Side-chain substitutions in a minibinder against the FeaR helix-turn-helix domain

A protein surface that mixes charged and amide side chains with exposed hydrophobic groups poses a chemical problem: a binder must cover the nonpolar parts while compensating the polar ones for the water they lose. The target here, the AraC/XylS-type helix-turn-helix domain of the Escherichia coli transcriptional activator FeaR, presents such a surface. All structures and effects on binding below are computed, and none has been tested experimentally.

Target sequence: QKVVTLIDDNIREEILRPEWIAGETGMSVRSLYRMFADKGLVVAQYIRNRRLDFCADAIRHAADDEKLAGIGFHWGFSDQSHFSTVFKQRFGMTPGEYRRK

Starting binder, 67 residues: MSAEERYRREREDFERDLREGESAAEAELAFIQRVYVSFATLDELARFAERIRDRRLQRALERLRRR

In silico complex, binder last:
């Protein structure tokens, strides 16, 4: 779907927000919300989960001596503490634990 | 910004949307979408709605989950 592709293509961008997505795809923000709600989804939840998926992928490919600091920022999170919390809730472990498994 | 501060701010916008004639269903979805950013999961948001006794938000979340 065009919205999902737009999200993935811009997943790192800080401006990736529902308002921006709606503008880029020519729909109202309300229509965008309804599109996701019809599938039981929250747009912000979907975006966050996709960013976390990219973070997990990056962690698996990180060199052993590469620091994990900043991975959340690289993939669009603006708060390291918040990133760690939501990462743990999605994957059951912290980013550091995820790397070691 | 705390989850409570975001909730209060977004609730003001929700009330304005209703006054401006937006349907309750549309306004509720926008409210959920905006306030969700302060929560890790929909379950956490639902527990918050229960704790602060916002029954309208509770019902809106229930409707969303049925889809």
């Amino acid at each position: 779907q065009k919205v999902v592709t737009l999200i993935d293509d811009n997943i790192r961008e800080e401006i990736l927000r529902p308002e921006w997505i709606a503008g880029e795809t020519g729909m109202s923000v309300r229509s965008l919300y309804r599109m996701f709600a019809d599938k039981g989804l929250v747009v912000a939840q979907y975006i966050r989960n996709r960013r976390l998926d990219f973070c997990a992928d990056a962690i698996r490919h990180a060199a052993d001596d590469e620091k994990l600091a900043g991975i959340g920022f690289h993939w669009g999170f603006s708060d390291q503490s918040h990133f760690s919390t939501v990462f743990k809730q999605r994957f059951g472990m912290t980013p550091g634990e995820y790397r070691r498994k | 910004m705390s989850a409570e501060e975001r909730y209060r701010r977004e609730r003001e916008d929700f009330e304005r949307d209703l006054r401006e004639g937006e349907s309750a269903a549309e306004a509720e979805l926008a409210f959920i979408q905006r306030v969700y950013v302060s929560f890790a999961t929909l379950d956490e948001l639902a527990r918050f709605a229960e704790r602060i006794r916002d029954r309208r938000l509770q019902r809106a979340l229930e409707r969303l989950r049925r889809r």

In the starting model, the binder's second helix lies across target Tyr33 and Val42, acidic binder residues pair with target Arg30 and Arg34, and the loop after that helix approaches target Arg48. Each variant is made from, and compared with, the best design so far, called the incumbent.

Predicted binding after A30E/Y36T/A40L deteriorates sharply, and no reliable complex emerges. In the incumbent, binder Ala30 rests against target Arg30 and Tyr33, binder Tyr36 covers target Val42, Ala44, Gln45 and Arg48, and binder Ala40 only grazes the surface. Crowding by the glutamate or loss of the ring's packing could be responsible, but the three effects cannot be separated.

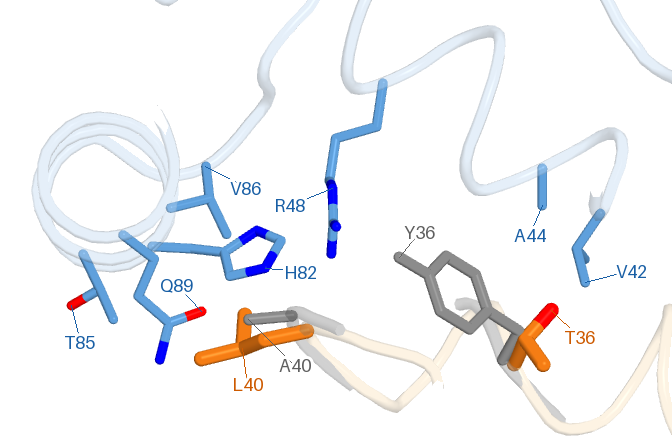
Binder A40L and Y36T beside target Val42, Ala44, Arg48 and Val86, with old side chains gray, new ones orange and target residues blue. Throughout, dashed lines are the polar contacts of just the one model drawn; the text counts only contacts that most of the models share.

The set R34F/L42Y/L64Y is predicted to underperform the incumbent by a wide margin. It removes binder Arg34 from beside the like-charged target Arg30, but also replaces two leucines, one against target Val42 and Gln45, the other against target Ala37 and Gly40. The aromatic rings may be too bulky, although without a dependable placement of the binder this remains conjecture.

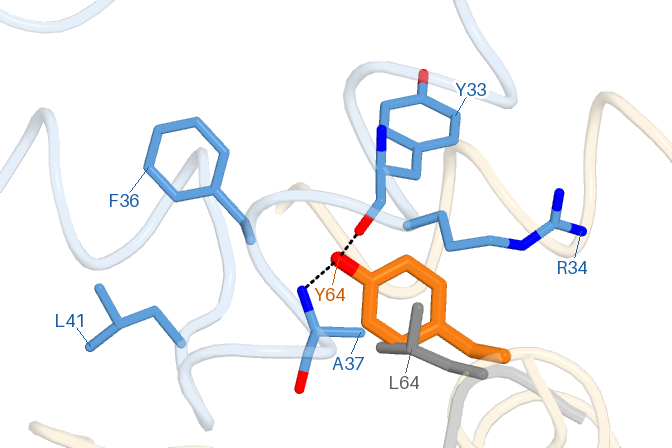
Binder L64Y near target Tyr33, Arg34, Phe36, Ala37 and Leu41, with the old binder superimposed on the new pose.

On this prediction, Y36E/T41S would make binding much weaker. The binder gives up the broad packing of Tyr36 and trims Thr41, a loop residue that just reaches target Gln89. Losing the ring is the larger chemical change, but the bound arrangement is too uncertain to show what either new side chain does.

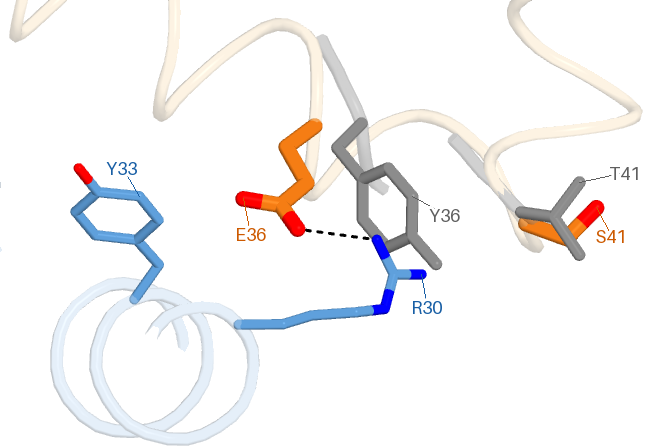
Binder Y36E/T41S with target Arg30 and Tyr33, the old binder overlaid on the new pose.

With A40D, the modelled hold on the target is neither tighter nor looser. Where alanine made only glancing contact, binder Asp40 forms a salt bridge and a backbone hydrogen bond with target Arg48, hydrogen-bonds to target His82 and lies against target Val86. Binder Leu42 meanwhile loses contact with target Val42. That loss and the cost of desolvating a carboxylate may cancel the gains, and the substitution is not kept.

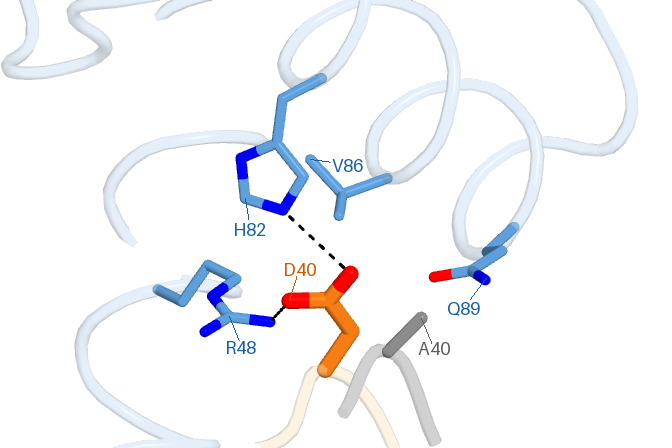
Binder A40D among target Arg48, His82, Val86 and Gln89.

Computed binding after Q33D/F39G deteriorates greatly, leaving no credible docked structure. Binder Gln33 had packed against target Tyr33, Val42 and Val43 and hydrogen-bonded to the Val43 backbone, while the backbone of binder Phe39 had bonded to target Arg48. Aspartate may bring charge into a poorly solvated spot, and glycine may make the loop too flexible.

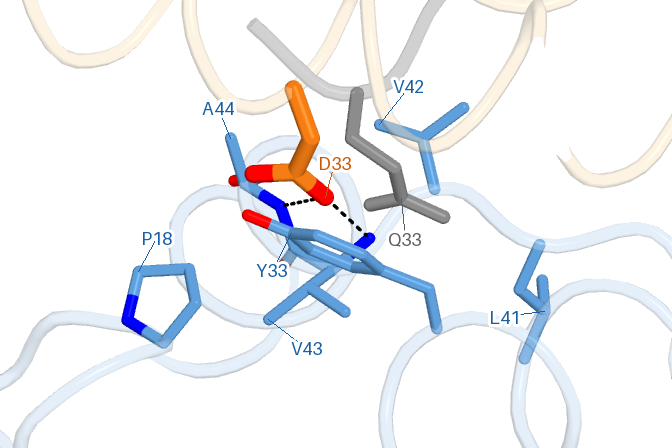
Binder Q33D near target Tyr33, Leu41, Val42 and Val43.

The A40V variant is expected to roughly match the incumbent. Binder Val40 packs against target Val86 and Gln89, which alanine hardly reached, and its backbone bonds to target Arg48. Binder Tyr36 gains a hydrogen bond to target Gln45, but Tyr36, Leu42 and Arg67 of the binder each give up some packing. Contacts appear to be redistributed without net benefit, and the starting design stays.

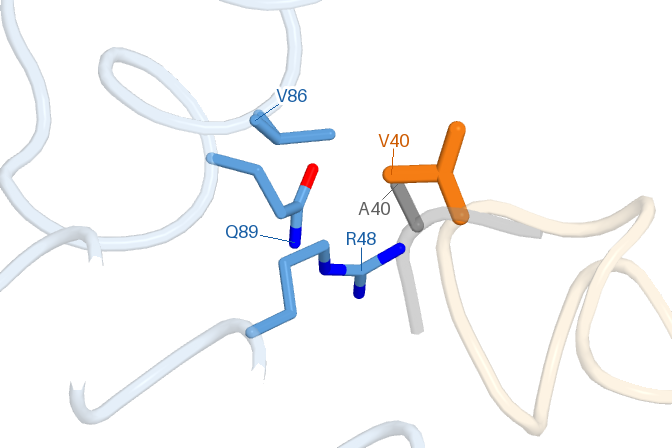
Binder A40V beside target Arg48, Val86 and Gln89.

According to the model, Q33N/Y36F would make binding stronger. The shorter binder Asn33 retains the contact with target Tyr33 and the hydrogen bond to the target Val43 backbone. Binder Phe36 still covers target Val42, Ala44 and Gln45, though no longer Arg48. Since packing is lost, the contacts do not explain the gain. One possibility is that asparagine makes the same bond with less flexibility to surrender. Both substitutions are carried forward.

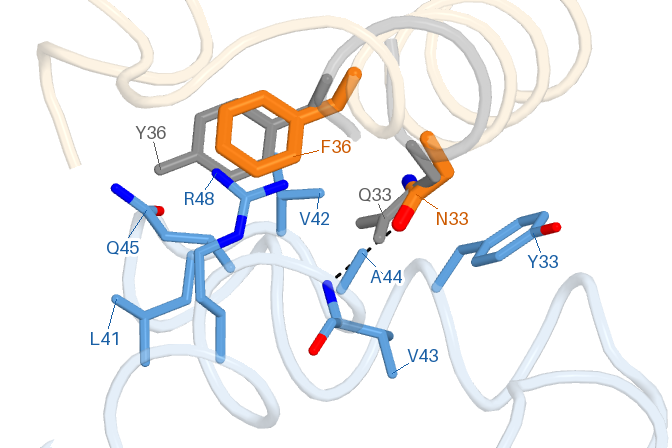
Binder Q33N/Y36F against target Tyr33, Val42, Val43, Ala44, Gln45 and Arg48.

The change T41S tightens the predicted hold. Binder Thr41, which in this incumbent packs against target Gln89, loses a methyl group, and the resulting serine only brushes target Arg48 and Gln89. Binder Phe36 now reaches target Arg48, suggesting that a smaller loop residue lets the adjacent helix settle more favorably. Ser41 is kept. Its benefit here also points toward Y36E as the liability in Y36E/T41S, although the backgrounds differ.

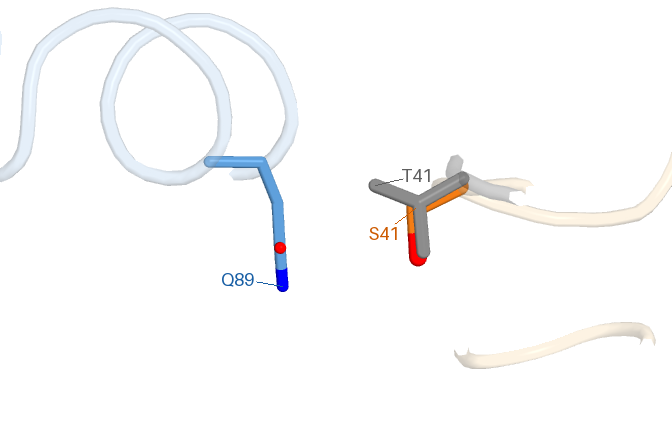
Binder T41S beside target Gln89.

Modelled binding after V35A/F36E deteriorates steeply. Binder Glu36 forms a salt bridge with target Arg48 and still touches target Val42, but the rest of the ring's packing disappears, as do the backbone hydrogen bonds from binder Phe39 and Ala40 to that arginine. Binder position 35 makes no persistent target contact as either residue, so any effect there is probably indirect. In this setting, the new ion pair apparently fails to repay the losses.

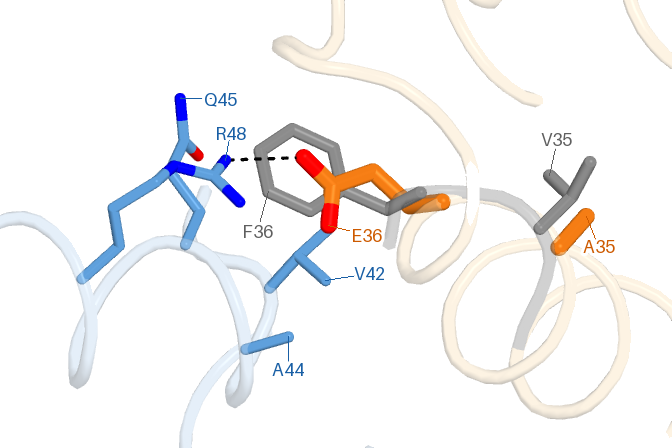
Binder V35A/F36E near target Val42, Ala44, Gln45 and Arg48.

The single substitution N33M is computed to fall far short of the incumbent, with no trustworthy binding mode. Binder Asn33 had nestled against target Tyr33 and Val42 while bonding to the backbone of target Val43. Methionine is longer and lacks the amide. Because the similarly long glutamine was accommodated, the likely problem is length combined with a lack of polarity next to the target backbone.

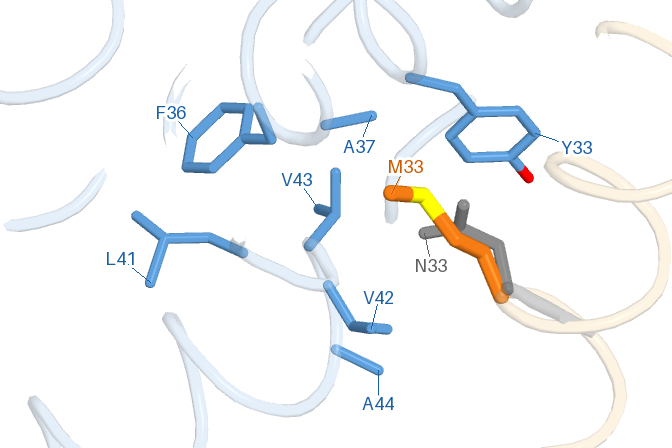
Binder N33M among target Tyr33, Phe36, Ala37, Val42 and Val43.

On this prediction, D17Q/E22Q would make binding essentially no different. Both binder carboxylates had formed salt bridges with target Arg30. Gln17 now hydrogen-bonds to it and Gln22 scarcely reaches it, while binder Glu26 gains a backbone hydrogen bond to the same arginine and binder Ala30 loses contact with it. These ion pairs may be worth little more than neutral interactions, as is common near solvent. The incumbent is retained.

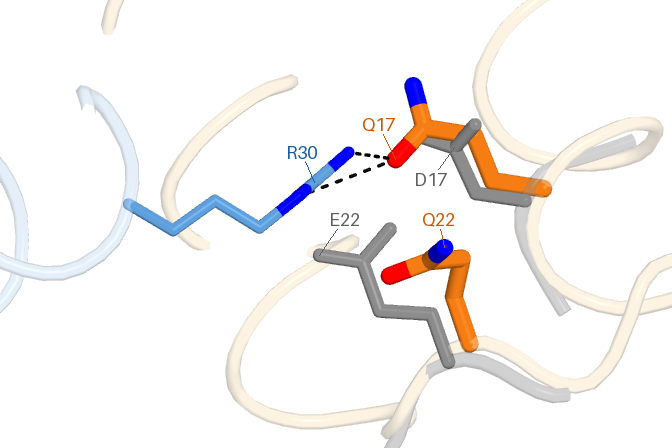
Binder D17Q/E22Q around target Arg30.

With D17N/N33S/F36G, the computed hold is about as tight as before. Binder Asn17 lets go of target Arg30, Ser33 touches target Tyr33 but lacks the bond to target Val43, and Gly36 trades ring packing for a backbone hydrogen bond to target Gln45. The binder shifts, breaking the salt bridges of its Glu22 and Glu26 while bringing its Leu29, Ile32 and Ser38 to target Arg30, Val42 and Gln89, respectively. Repositioning seems to compensate for the smaller side chains, but the variant is not adopted.

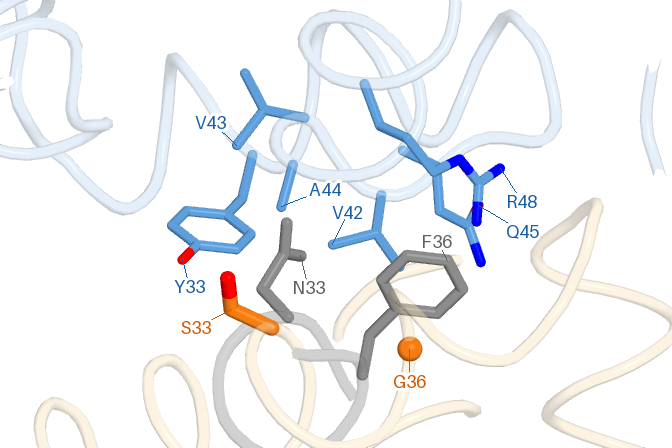
Binder N33S and F36G near target Tyr33, Val42, Val43 and Gln45.

Predicted binding after D13R/F36E/A40S improves. Binder Glu36 again exchanges broad aromatic packing for contact with target Val42 and a salt bridge to target Arg48. This time the loop's backbone bonds to that arginine survive, including the one at binder position 40, now serine. Binder position 13, in the first helix, has no lasting target contact before or after. The contrast with V35A/F36E suggests that glutamate suits the site when the loop stays engaged, although no substitution can be credited alone. All three enter the incumbent.

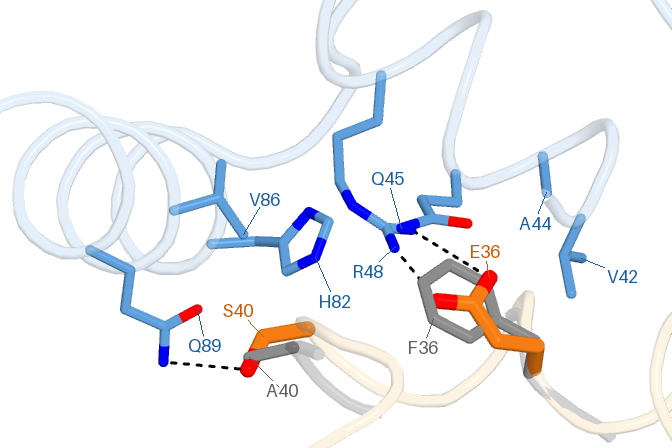
Binder F36E and A40S beside target Val42, Arg48, His82, Val86 and Gln89.

The set R34Q/E36Y/R67H is expected to underperform the incumbent. Binder Gln34 replaces a like-charge approach to target Arg30 with hydrogen bonds to target Glu19 and Tyr33. Binder Tyr36 recovers broad packing but offers target Arg48 a hydrogen bond in place of the salt bridge, and binder His67 touches target Asp38 as arginine did. Binder Leu29, Ala30 and Leu42 each lose some packing. These losses and the missing ion pair may outweigh the new contacts.

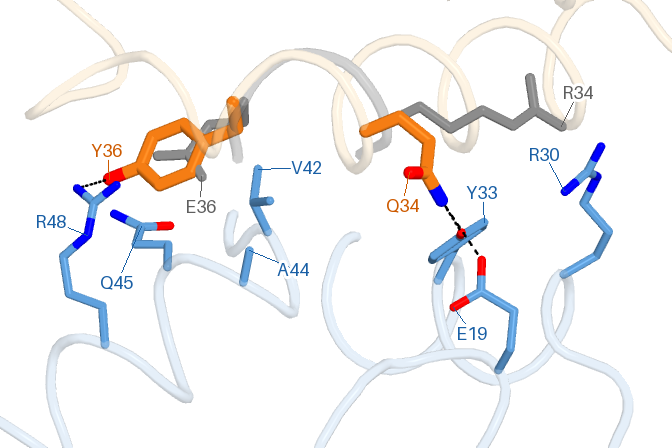
Binder R34Q and E36Y with target Glu19, Arg30, Tyr33, Val42 and Arg48.

In the model, D17E/R47A/L61I would make binding slightly stronger. Binder Glu17 preserves the salt bridge to target Arg30 with a longer reach, while binder positions 47 and 61, in the third and fourth helices, remain without steady target contact. Binder Glu44 gains a hydrogen bond to target Gln89, and binder Asn33 and Leu42 shed some packing. The small gain has no clear single source, and all three substitutions are kept.

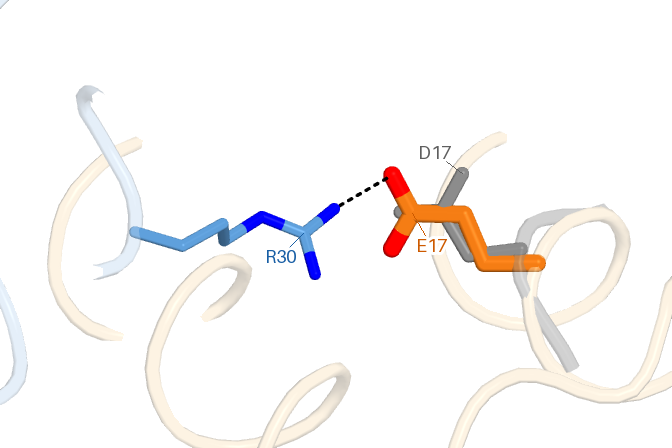
Binder D17E beside target Arg30.

The change R34Q/E36L/V37Q leaves the predicted hold much looser. Binder Gln34 hydrogen-bonds to target Tyr33, and binder Leu36 lies against target Val42 and Gln45 but cannot pair with Arg48. Binder Gln37 abandons the contact that valine made with target Ala44. Also lost are the links from binder Glu22, Asn33 and Phe39 to target Arg30, Val43 and Arg48, respectively, which suggests that the disturbance spreads along the interface.

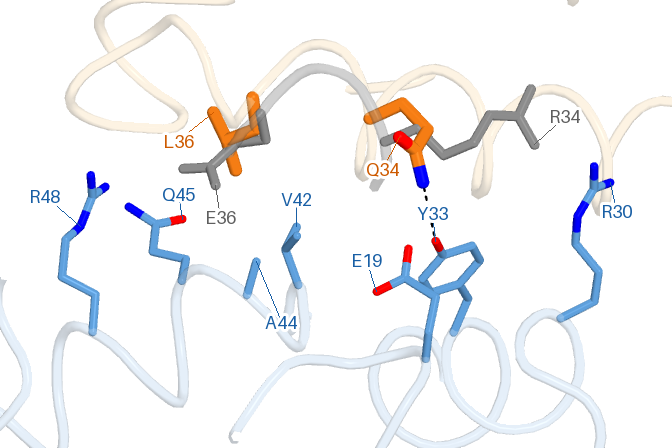
Binder R34Q and E36L with target Arg30, Tyr33, Val42, Gln45 and Arg48.

The best design overall carries D13R/D17E/Q33N/Y36E/A40S/T41S/R47A/L61I. Its interface is modelled with confidence, and it is predicted to bind far better than the starting design.

Final sequence: MSAEERYRRERERFERELREGESAAEAELAFINRVEVSFSSLDELAAFAERIRDRRLQRAIERLRRR

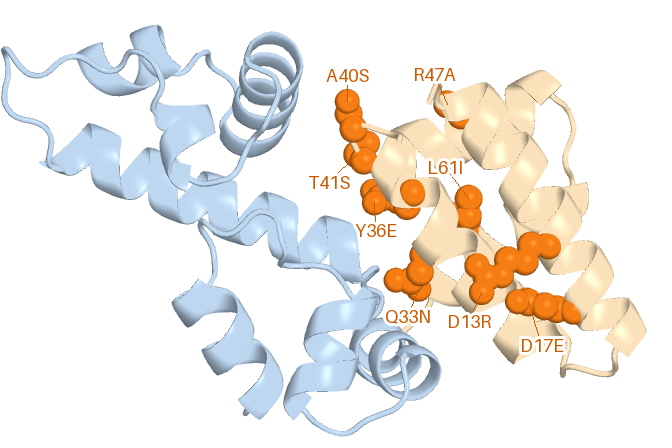
The final complex, with the target pale blue, the binder pale orange and side chains that differ from the start as orange spheres.

The predictions favor a binder anchored through its second helix and the following loop. At binder position 33 they favor a compact, neutral polar side chain, with asparagine touching target Tyr33 and bonding to the target Val43 backbone. Binder position 36 accepts an aromatic ring, or a glutamate paired with target Arg48, but glutamate succeeds only in a background where the backbone at binder positions 39 and 40 also holds that arginine. Serine is preferred to threonine at binder position 41, whereas extra side-chain contacts at position 40 bring no evident gain. Nonpolar binder residues at 29, 30, 37, 42 and 64 cover target Tyr33, Ala37, Gly40, Val42 and Ala44. Acidic binder residues at 17, 22 and 26 complement target Arg30 and Arg34, although glutamine serves about equally at the first two.

The clearest thing to avoid is methionine at binder position 33. Combinations that enlarge binder Ala30, Leu42 or Leu64, replace Val35 or Val37, or pair Asp33 with Gly39 also fare poorly in the models, though individual blame is uncertain. So does every set that removes binder Arg34, despite the apparent repulsion it relieves.